Student: The target is a TlpA family protein disulfide reductase from a Vulcanimicrobiota bacterium: MPRALVIAALVFLSGCYNAPDPGKAGNGGGPGALAGAPAQSFDVRRTDGRTDSLARHRGQVVLMNLWATWCPPCREEMPALQRFARENAGKVVVLGVDQGESSAAAAAFARQFGVTFPILVDEQQQYGRAYQGIGLPTTVIVARDGRVVRGIDGALTLEQMRAAVAPALAAK

The starting design is a 77-residue minibinder: MTTLKEVIKESDRYFYLIWYAKTLEDVLRYGNEWLAVLRKARDENPDDPEVLENVAAFIEAAYGGMRYRLGYLIRNQ

Computed backbone of the complex, before any changes:
């Protein structure tokens, strides 16, 4: 099992290769993630029961991450995403948007990984239909003015997350 | 008696088995094996809310992962 996990992890880390280099790559994600487009927003519940949406974070740089509990690259990405959220508190809002699952499932996952950023429960996959590219995870960067900066397919490392938001943080 | 730690460990394994399964038969076999582990844990721990909550979440994940991988294999046949 450890050798099989290492081989799968090495193939899977090379599979993070599905995530283009954020500093050099073109736009990933679905049609709603085209650079320059006004971000589409849908009201959903957070795992804490409160209503939230992408539009409520207008004025802030947003890193929106589409994921599901059954997605291994999503699960592997979560520690880096949690660290990114902590390091950028006050500068970047991180939103984890769970695709097509119950609030209870999303909450259990968040607890398992010690996630403290908001988890939006997209049971009806409204964000998924608007933003998801070739699969999960999908990351979308939204500028302070509510326009999409870019979409990115595949799992990101912490360094790739920093690179992805840097243009939005530098802009006004 | 199956512990939460054992459930998490087994579930981590099945996430990968299903994600990388190459045949519809393997997806269904791994999914059924995982569900059997989860049902056993639920049945052995009827009064442990932490186990029950996590098992319910893993059952939902098992169906989600199976649907995703079956769809992928069917489209790419």
């Amino acid at each position: 099992m450890p050798r099989a996990l290492v081989i799968a992890a090495l193939v899977f880390l090379s599979g993070c290769y599905n995530a283009p280099d954020p500093g050099k790559a073109g736009n990933g994600g679905g049609p709603g993630a085209l650079a320059g487009a006004p971000a589409q927003s849908f009201d959903v519940r957070r795992t804490d029961g409160r209503t939230d949406s992408l539009a409520r974070h207008r004025g802030q740089v947003v890193l929106m991450n589409l994921w599901a509990t059954w997605c291994p690259p999503c699960r592997e990405e979560m520690p880096a995403l949690q660290r990114f959220a902590r390091e950028n508190a006050g500068k970047v809002v991180v939103l984890g948007v769970d695709q097509g699952e119950s609030s209870a499932a999303a909450a259990a996952f968040a607890r398992q990984f010690g996630v403290t950023f908001p988890i939006l429960v997209d049971e009806q996959q409204q964000y998924g239909r608007a933003y998801q590219g070739i699969g999960l995870p999908t990351t979308v960067i939204v500028a302070r003015d509510g326009r999409v900066v870019r979409g990115i397919d595949g799992a990101l490392t912490l360094e790739q997350m920093r690179a992805a938001v840097a243009p939005a943080l530098a802009a006004k | 008696m199956t512990t939460l730690k054992e459930v998490i460990k087994e579930s981590d394994r099945y996430f990968y088995l299903i994600w990388y399964a190459k045949t519809l038969e393997d997806v269904l076999r791994y999914g059924n094996e995982w569900l059997a582990v989860l049902r056993k844990a639920r049945d052995e721990n009827p009064d442990d809310p932490e186990v029950l909550e996590n098992v319910a979440a893993f059952i939902e994940a098992a169906y989600g992962g199976m649907r995703y991988r079956l769809g992928y294999l069917i489209r790419n046949q």

Where do they meet?

Tutor: On binder helix 1, F15, Y16 and W19 cover the target's W70 to P73 stretch. Binder Y16 also hydrogen-bonds to target E76, and binder D12 forms a salt bridge with target R75. From helix 3, Y68, A57, E60 and E53 meet target W70, A105, S102 and R111, respectively. All structures and binding changes here are predictions, not measurements.

Student: Each trial edits the best design so far, the reference. What does I8K+E60K do?

Tutor: The modelled interface deteriorates, with no reliable pose. Binder E60 hydrogen-bonds to target S102, including its backbone, while I8 only grazes target Q112. Lysine might seem suited to nearby target E101, but it cannot accept hydrogen bonds as glutamate does. Either edit could be responsible.

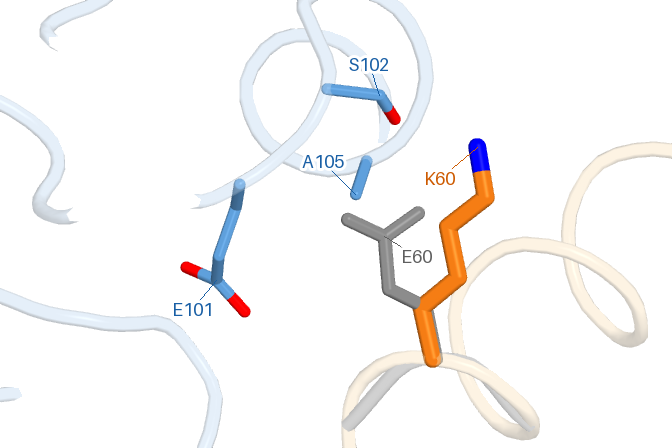
E60K overlaid on the earlier pose, with the old side chain gray, the new one orange, and target E101, S102 and A105 blue. Each close-up shows one of several predicted models, with close polar atoms joined by dashes; the text goes by what most predictions agree on, which may be fewer bonds.

Student: And E60T alone?

Tutor: It is computed to be unfavorable, and the binder's placement becomes uncertain. Threonine is polar but probably too short to reach target S102.

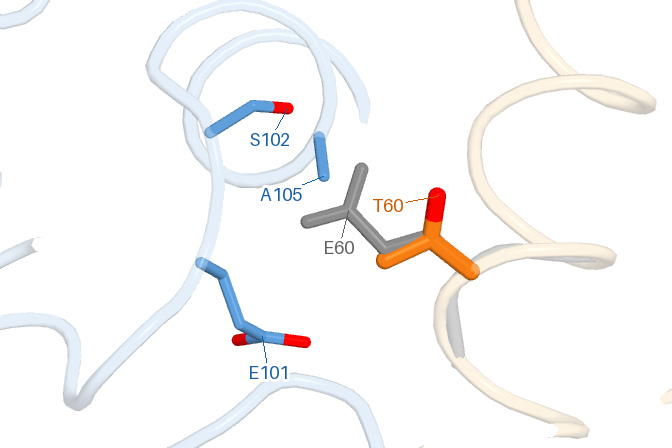
E60T overlaid on the earlier pose, near target E101, S102 and A105.

Student: What about A57D+F58W, on helix 3?

Tutor: That is a predicted loss, without a dependable pose. Binder A57 rests against target A105, where a charge may be hard to bury. F58 skims target Q112, and tryptophan needs more room. Their effects cannot be separated.

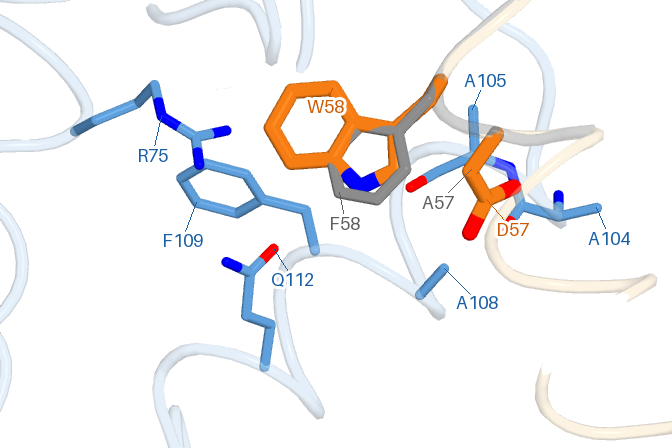
A57D+F58W overlaid on the earlier pose, near target A105, A108, F109 and Q112.

Student: How does W19Y+A57F fare?

Tutor: The pair is computed to be unfavorable and yields no trustworthy pose. Binder W19 spans target W70, C71, P72 and P73, which a smaller ring may cover less well. Phenylalanine at 57 could also crowd target A105.

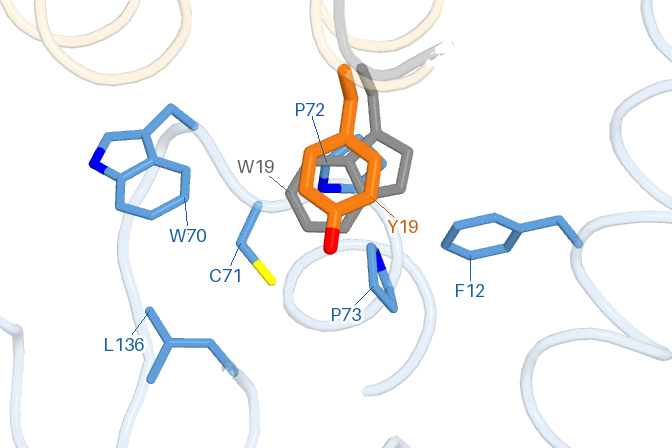
W19Y overlaid on the earlier pose, beside target W70, C71, P72 and P73.

Student: What happens with E60M?

Tutor: The modelled interface deteriorates, and the pose is unresolved. Methionine has the reach but lacks glutamate's oxygens for bonding to target S102, so length alone seems insufficient.

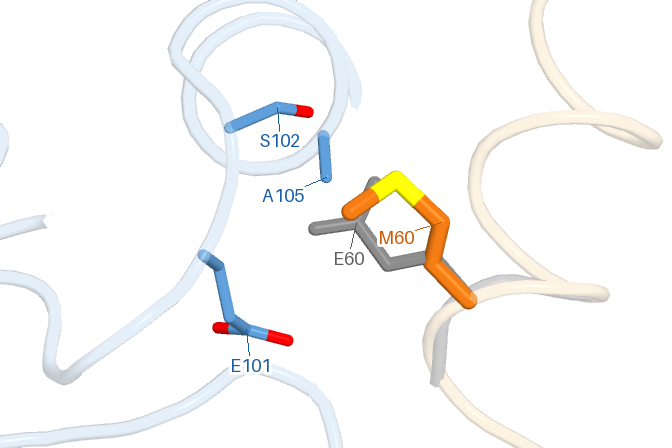
E60M overlaid on the earlier pose, near target E101, S102 and A105.

Student: And F15L, on helix 1?

Tutor: It brings a predicted gain and becomes the reference. Leucine lies against target W70 and R75, as phenylalanine does. The binder shifts, and its Y68 picks up target N18, so the benefit may come from how the whole binder sits.

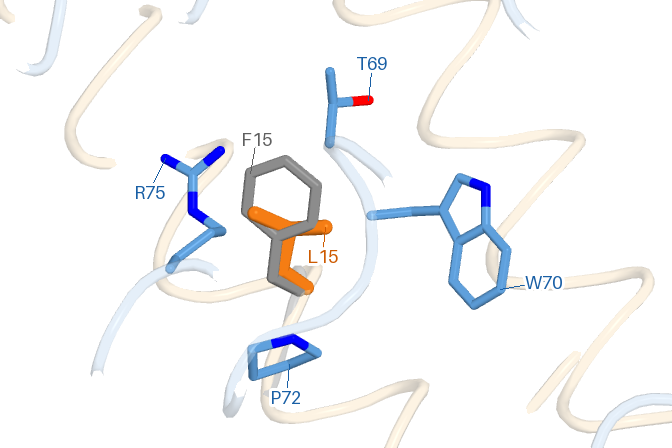
F15L with the old binder overlaid on the new pose, near target W70, P72 and R75.

Student: What does L15I+E60Q give?

Tutor: The prediction is essentially unchanged, so the reference stays. Isoleucine adds target P72 to its contacts, while the pose shifts and binder Y68 leaves target N18. Glutamine loses packing against target A105 but keeps the hydrogen bonds to S102, suggesting that these matter more than the charge.

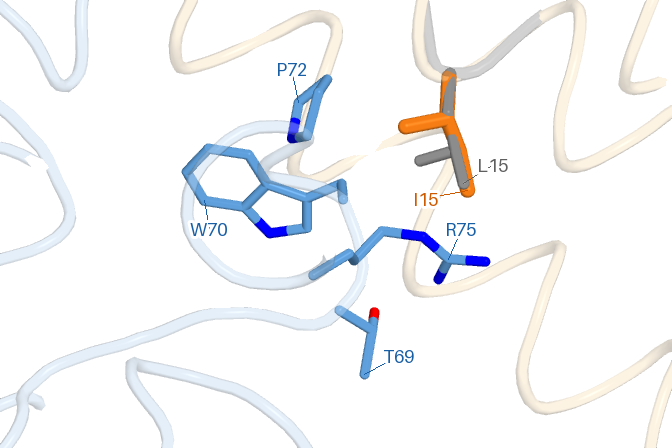
L15I with the old binder overlaid on the new pose, near target W70, P72 and R75.

Student: How about E60I+M66V?

Tutor: This is a predicted loss, with no convincing pose. Binder M66 has no consistent target contact here. Isoleucine at 60 cannot hydrogen-bond to target S102 through its side chain, which fits the earlier pattern, though valine may contribute.

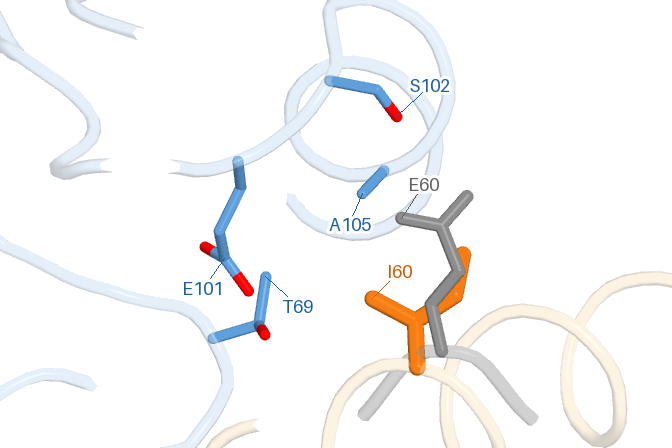
E60I near target E101, S102 and A105.

Student: And A61F?

Tutor: The modelled interface deteriorates sharply, leaving no reliable pose. Binder A61 tucks against target T69 and W70, where a phenyl ring probably cannot fit.

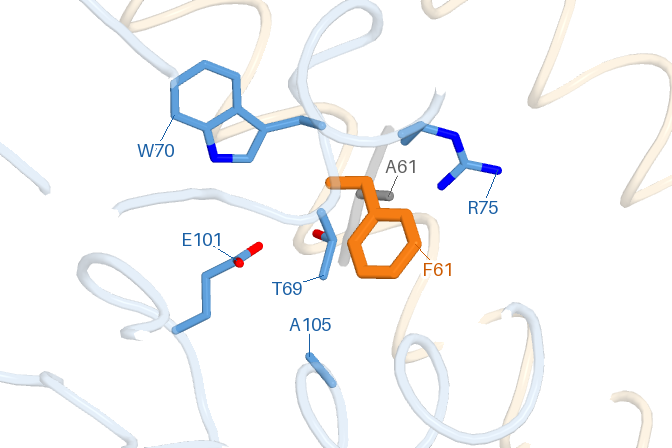
A61F near target T69, W70, R75 and A105.

Student: What about L70I, further along helix 3?

Tutor: It is computed to be neutral and is not kept. Binder L70 touches target V11, whereas isoleucine finds no lasting partner. That contact appears dispensable.

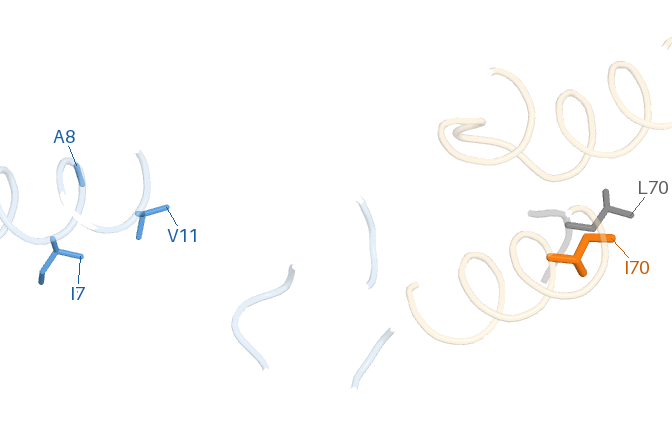
L70I near target I7, A8 and V11.

Student: What does Y68H do?

Tutor: The modelled interface improves, making this the reference. Tyrosine contacts target Y17, N18 and W70 and hydrogen-bonds to the N18 backbone. Histidine keeps only W70, in a shifted pose. The smaller ring may let the binder settle differently, but the contacts alone do not explain the gain.

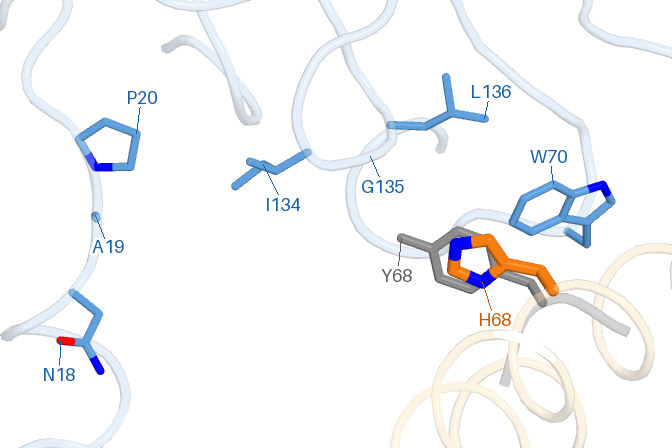
Y68H near target N18, W70 and L136.

Student: And A36D+R39E, on helix 2?

Tutor: The pair is computed to be favorable and is carried forward. Neither binder position has a steady target contact beforehand, but both new acids form salt bridges with target R3. The pose shifts, with binder N32 hydrogen-bonding to that arginine and L35 lying against it. Swapping a positive patch for a negative one plausibly draws R3 in, though neither edit can take sole credit.

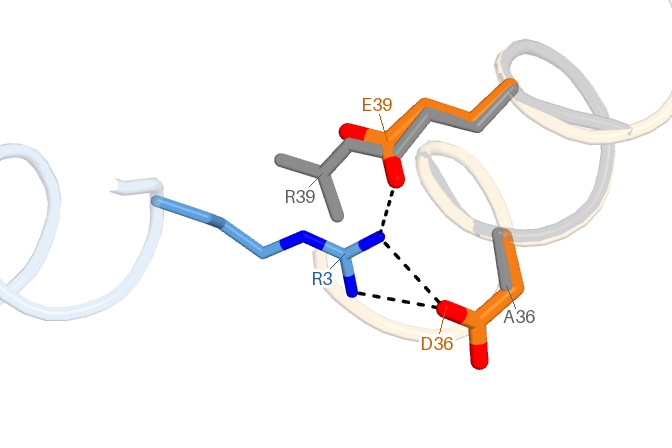
A36D+R39E with the old binder overlaid on the new pose, beside target R3.

Student: How does D36Y+A57I turn out?

Tutor: It is a predicted loss. Tyrosine gives up the salt bridge to target R3, and binder N32 loses its backbone hydrogen bond there. Residue 57 moves from target A105 to A108. Binder L28 and R67 gain contacts with target I7 and Y17, respectively, apparently too little to compensate.

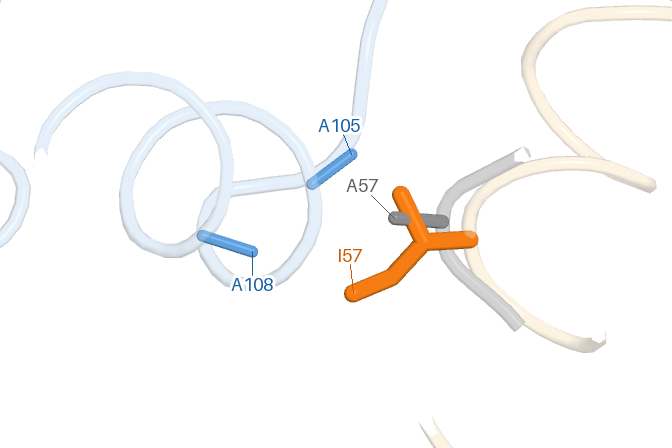
A57I near target A105 and A108.

Student: What about E53R+R69Y?

Tutor: The predicted loss is large. Binder E53's salt bridge with target R111 gives way to two positive charges close together. That repulsion is a likely cause, although the edits come together. Binder Y69 reaches target W70, and R67 and Y72 gain packing too, without rescuing the design.

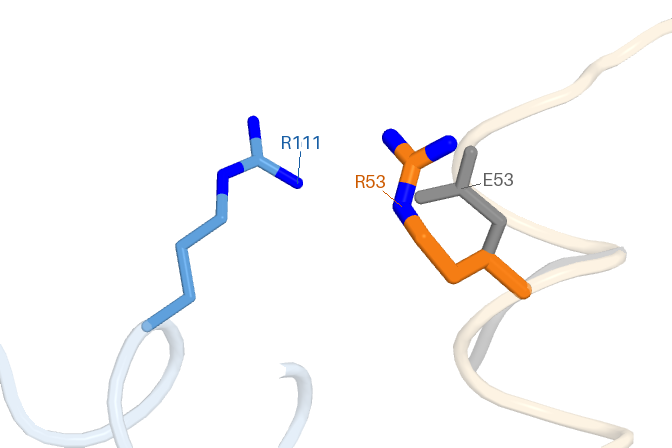
E53R beside target R111.

Student: And L15F+F58Y?

Tutor: The modelled interface improves, and this becomes the reference. Restored binder F15 keeps target W70 and R75 and adds F109. Binder F58 only brushes target R75 and Q112, whereas Y58 sits against F109 and Q112 and hydrogen-bonds to the latter. Binder A57 and A61 also gain F109, with A61 leaving W70. Leucine's earlier advantage may depend on context, or tyrosine may outweigh its removal.

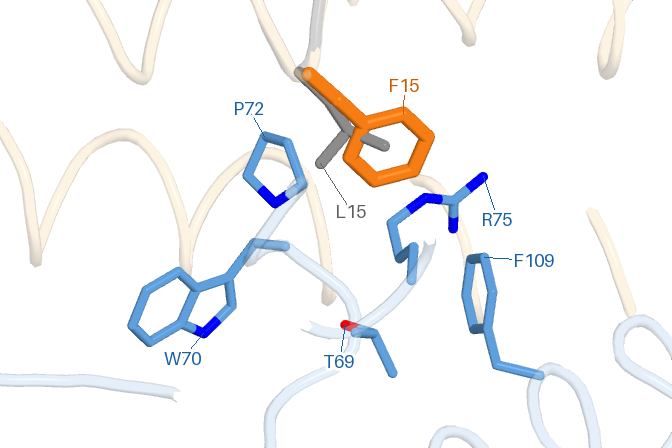
L15F near target W70, R75 and F109.

Student: What does E39D+I74L do?

Tutor: The prediction holds about level, so neither edit is kept. The shorter acid still pairs with target R3, and leucine keeps target S14 while adding G15. Both conservative swaps seem tolerated.

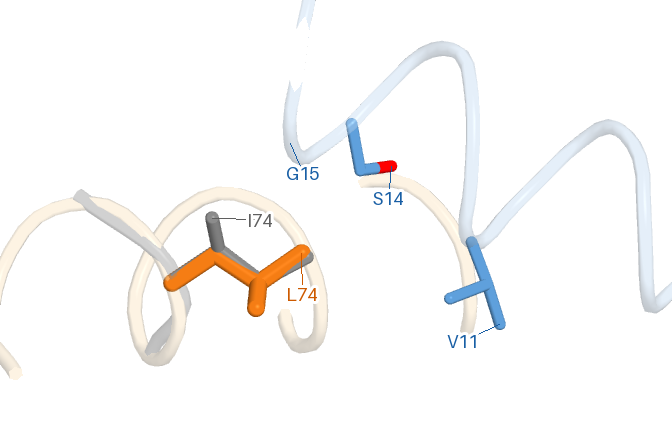
I74L near target V11, S14 and G15.

Student: Which design is best overall?

Tutor: It is the one carrying A36D+R39E+F58Y+Y68H, with F15 restored: MTTLKEVIKESDRYFYLIWYAKTLEDVLRYGNEWLDVLEKARDENPDDPEVLENVAAYIEAAYGGMRHRLGYLIRNQ

Its modelled interface is confident and far better than the starting one.

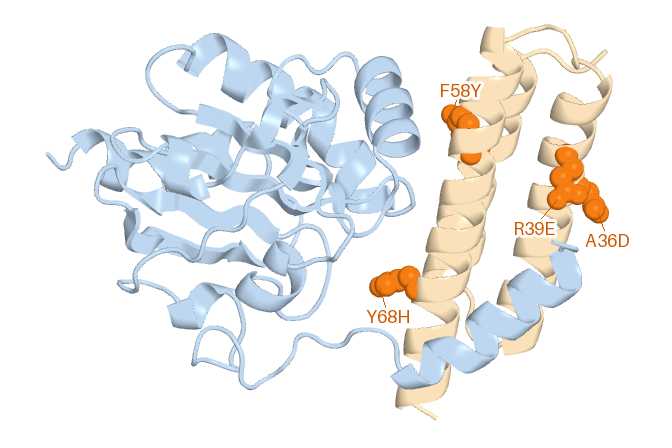
The final complex, with the target pale blue, the binder pale orange, and side chains that differ from the start as orange spheres.

Student: So what does this target want from a binder?

Tutor: The predictions favor hydrophobic cover for the target's W70 to P73 stretch, supplied by binder F15, Y16 and W19, with D12 facing target R75. They favor acids at binder 36 and 39 for target R3, and a long hydrogen-bond acceptor, glutamate or glutamine, at 60 for target S102. Around target F109, they favor alanine at binder 57 and 61 and tyrosine at 58, which also bonds to Q112. Histidine is preferred to tyrosine at 68, beside target W70.

They disfavor bulk at binder 61 and short or nonpolar side chains at 60. From paired edits, they also caution against enlarging 57, removing the acid at 36, or facing target R111 with a positive charge at 53.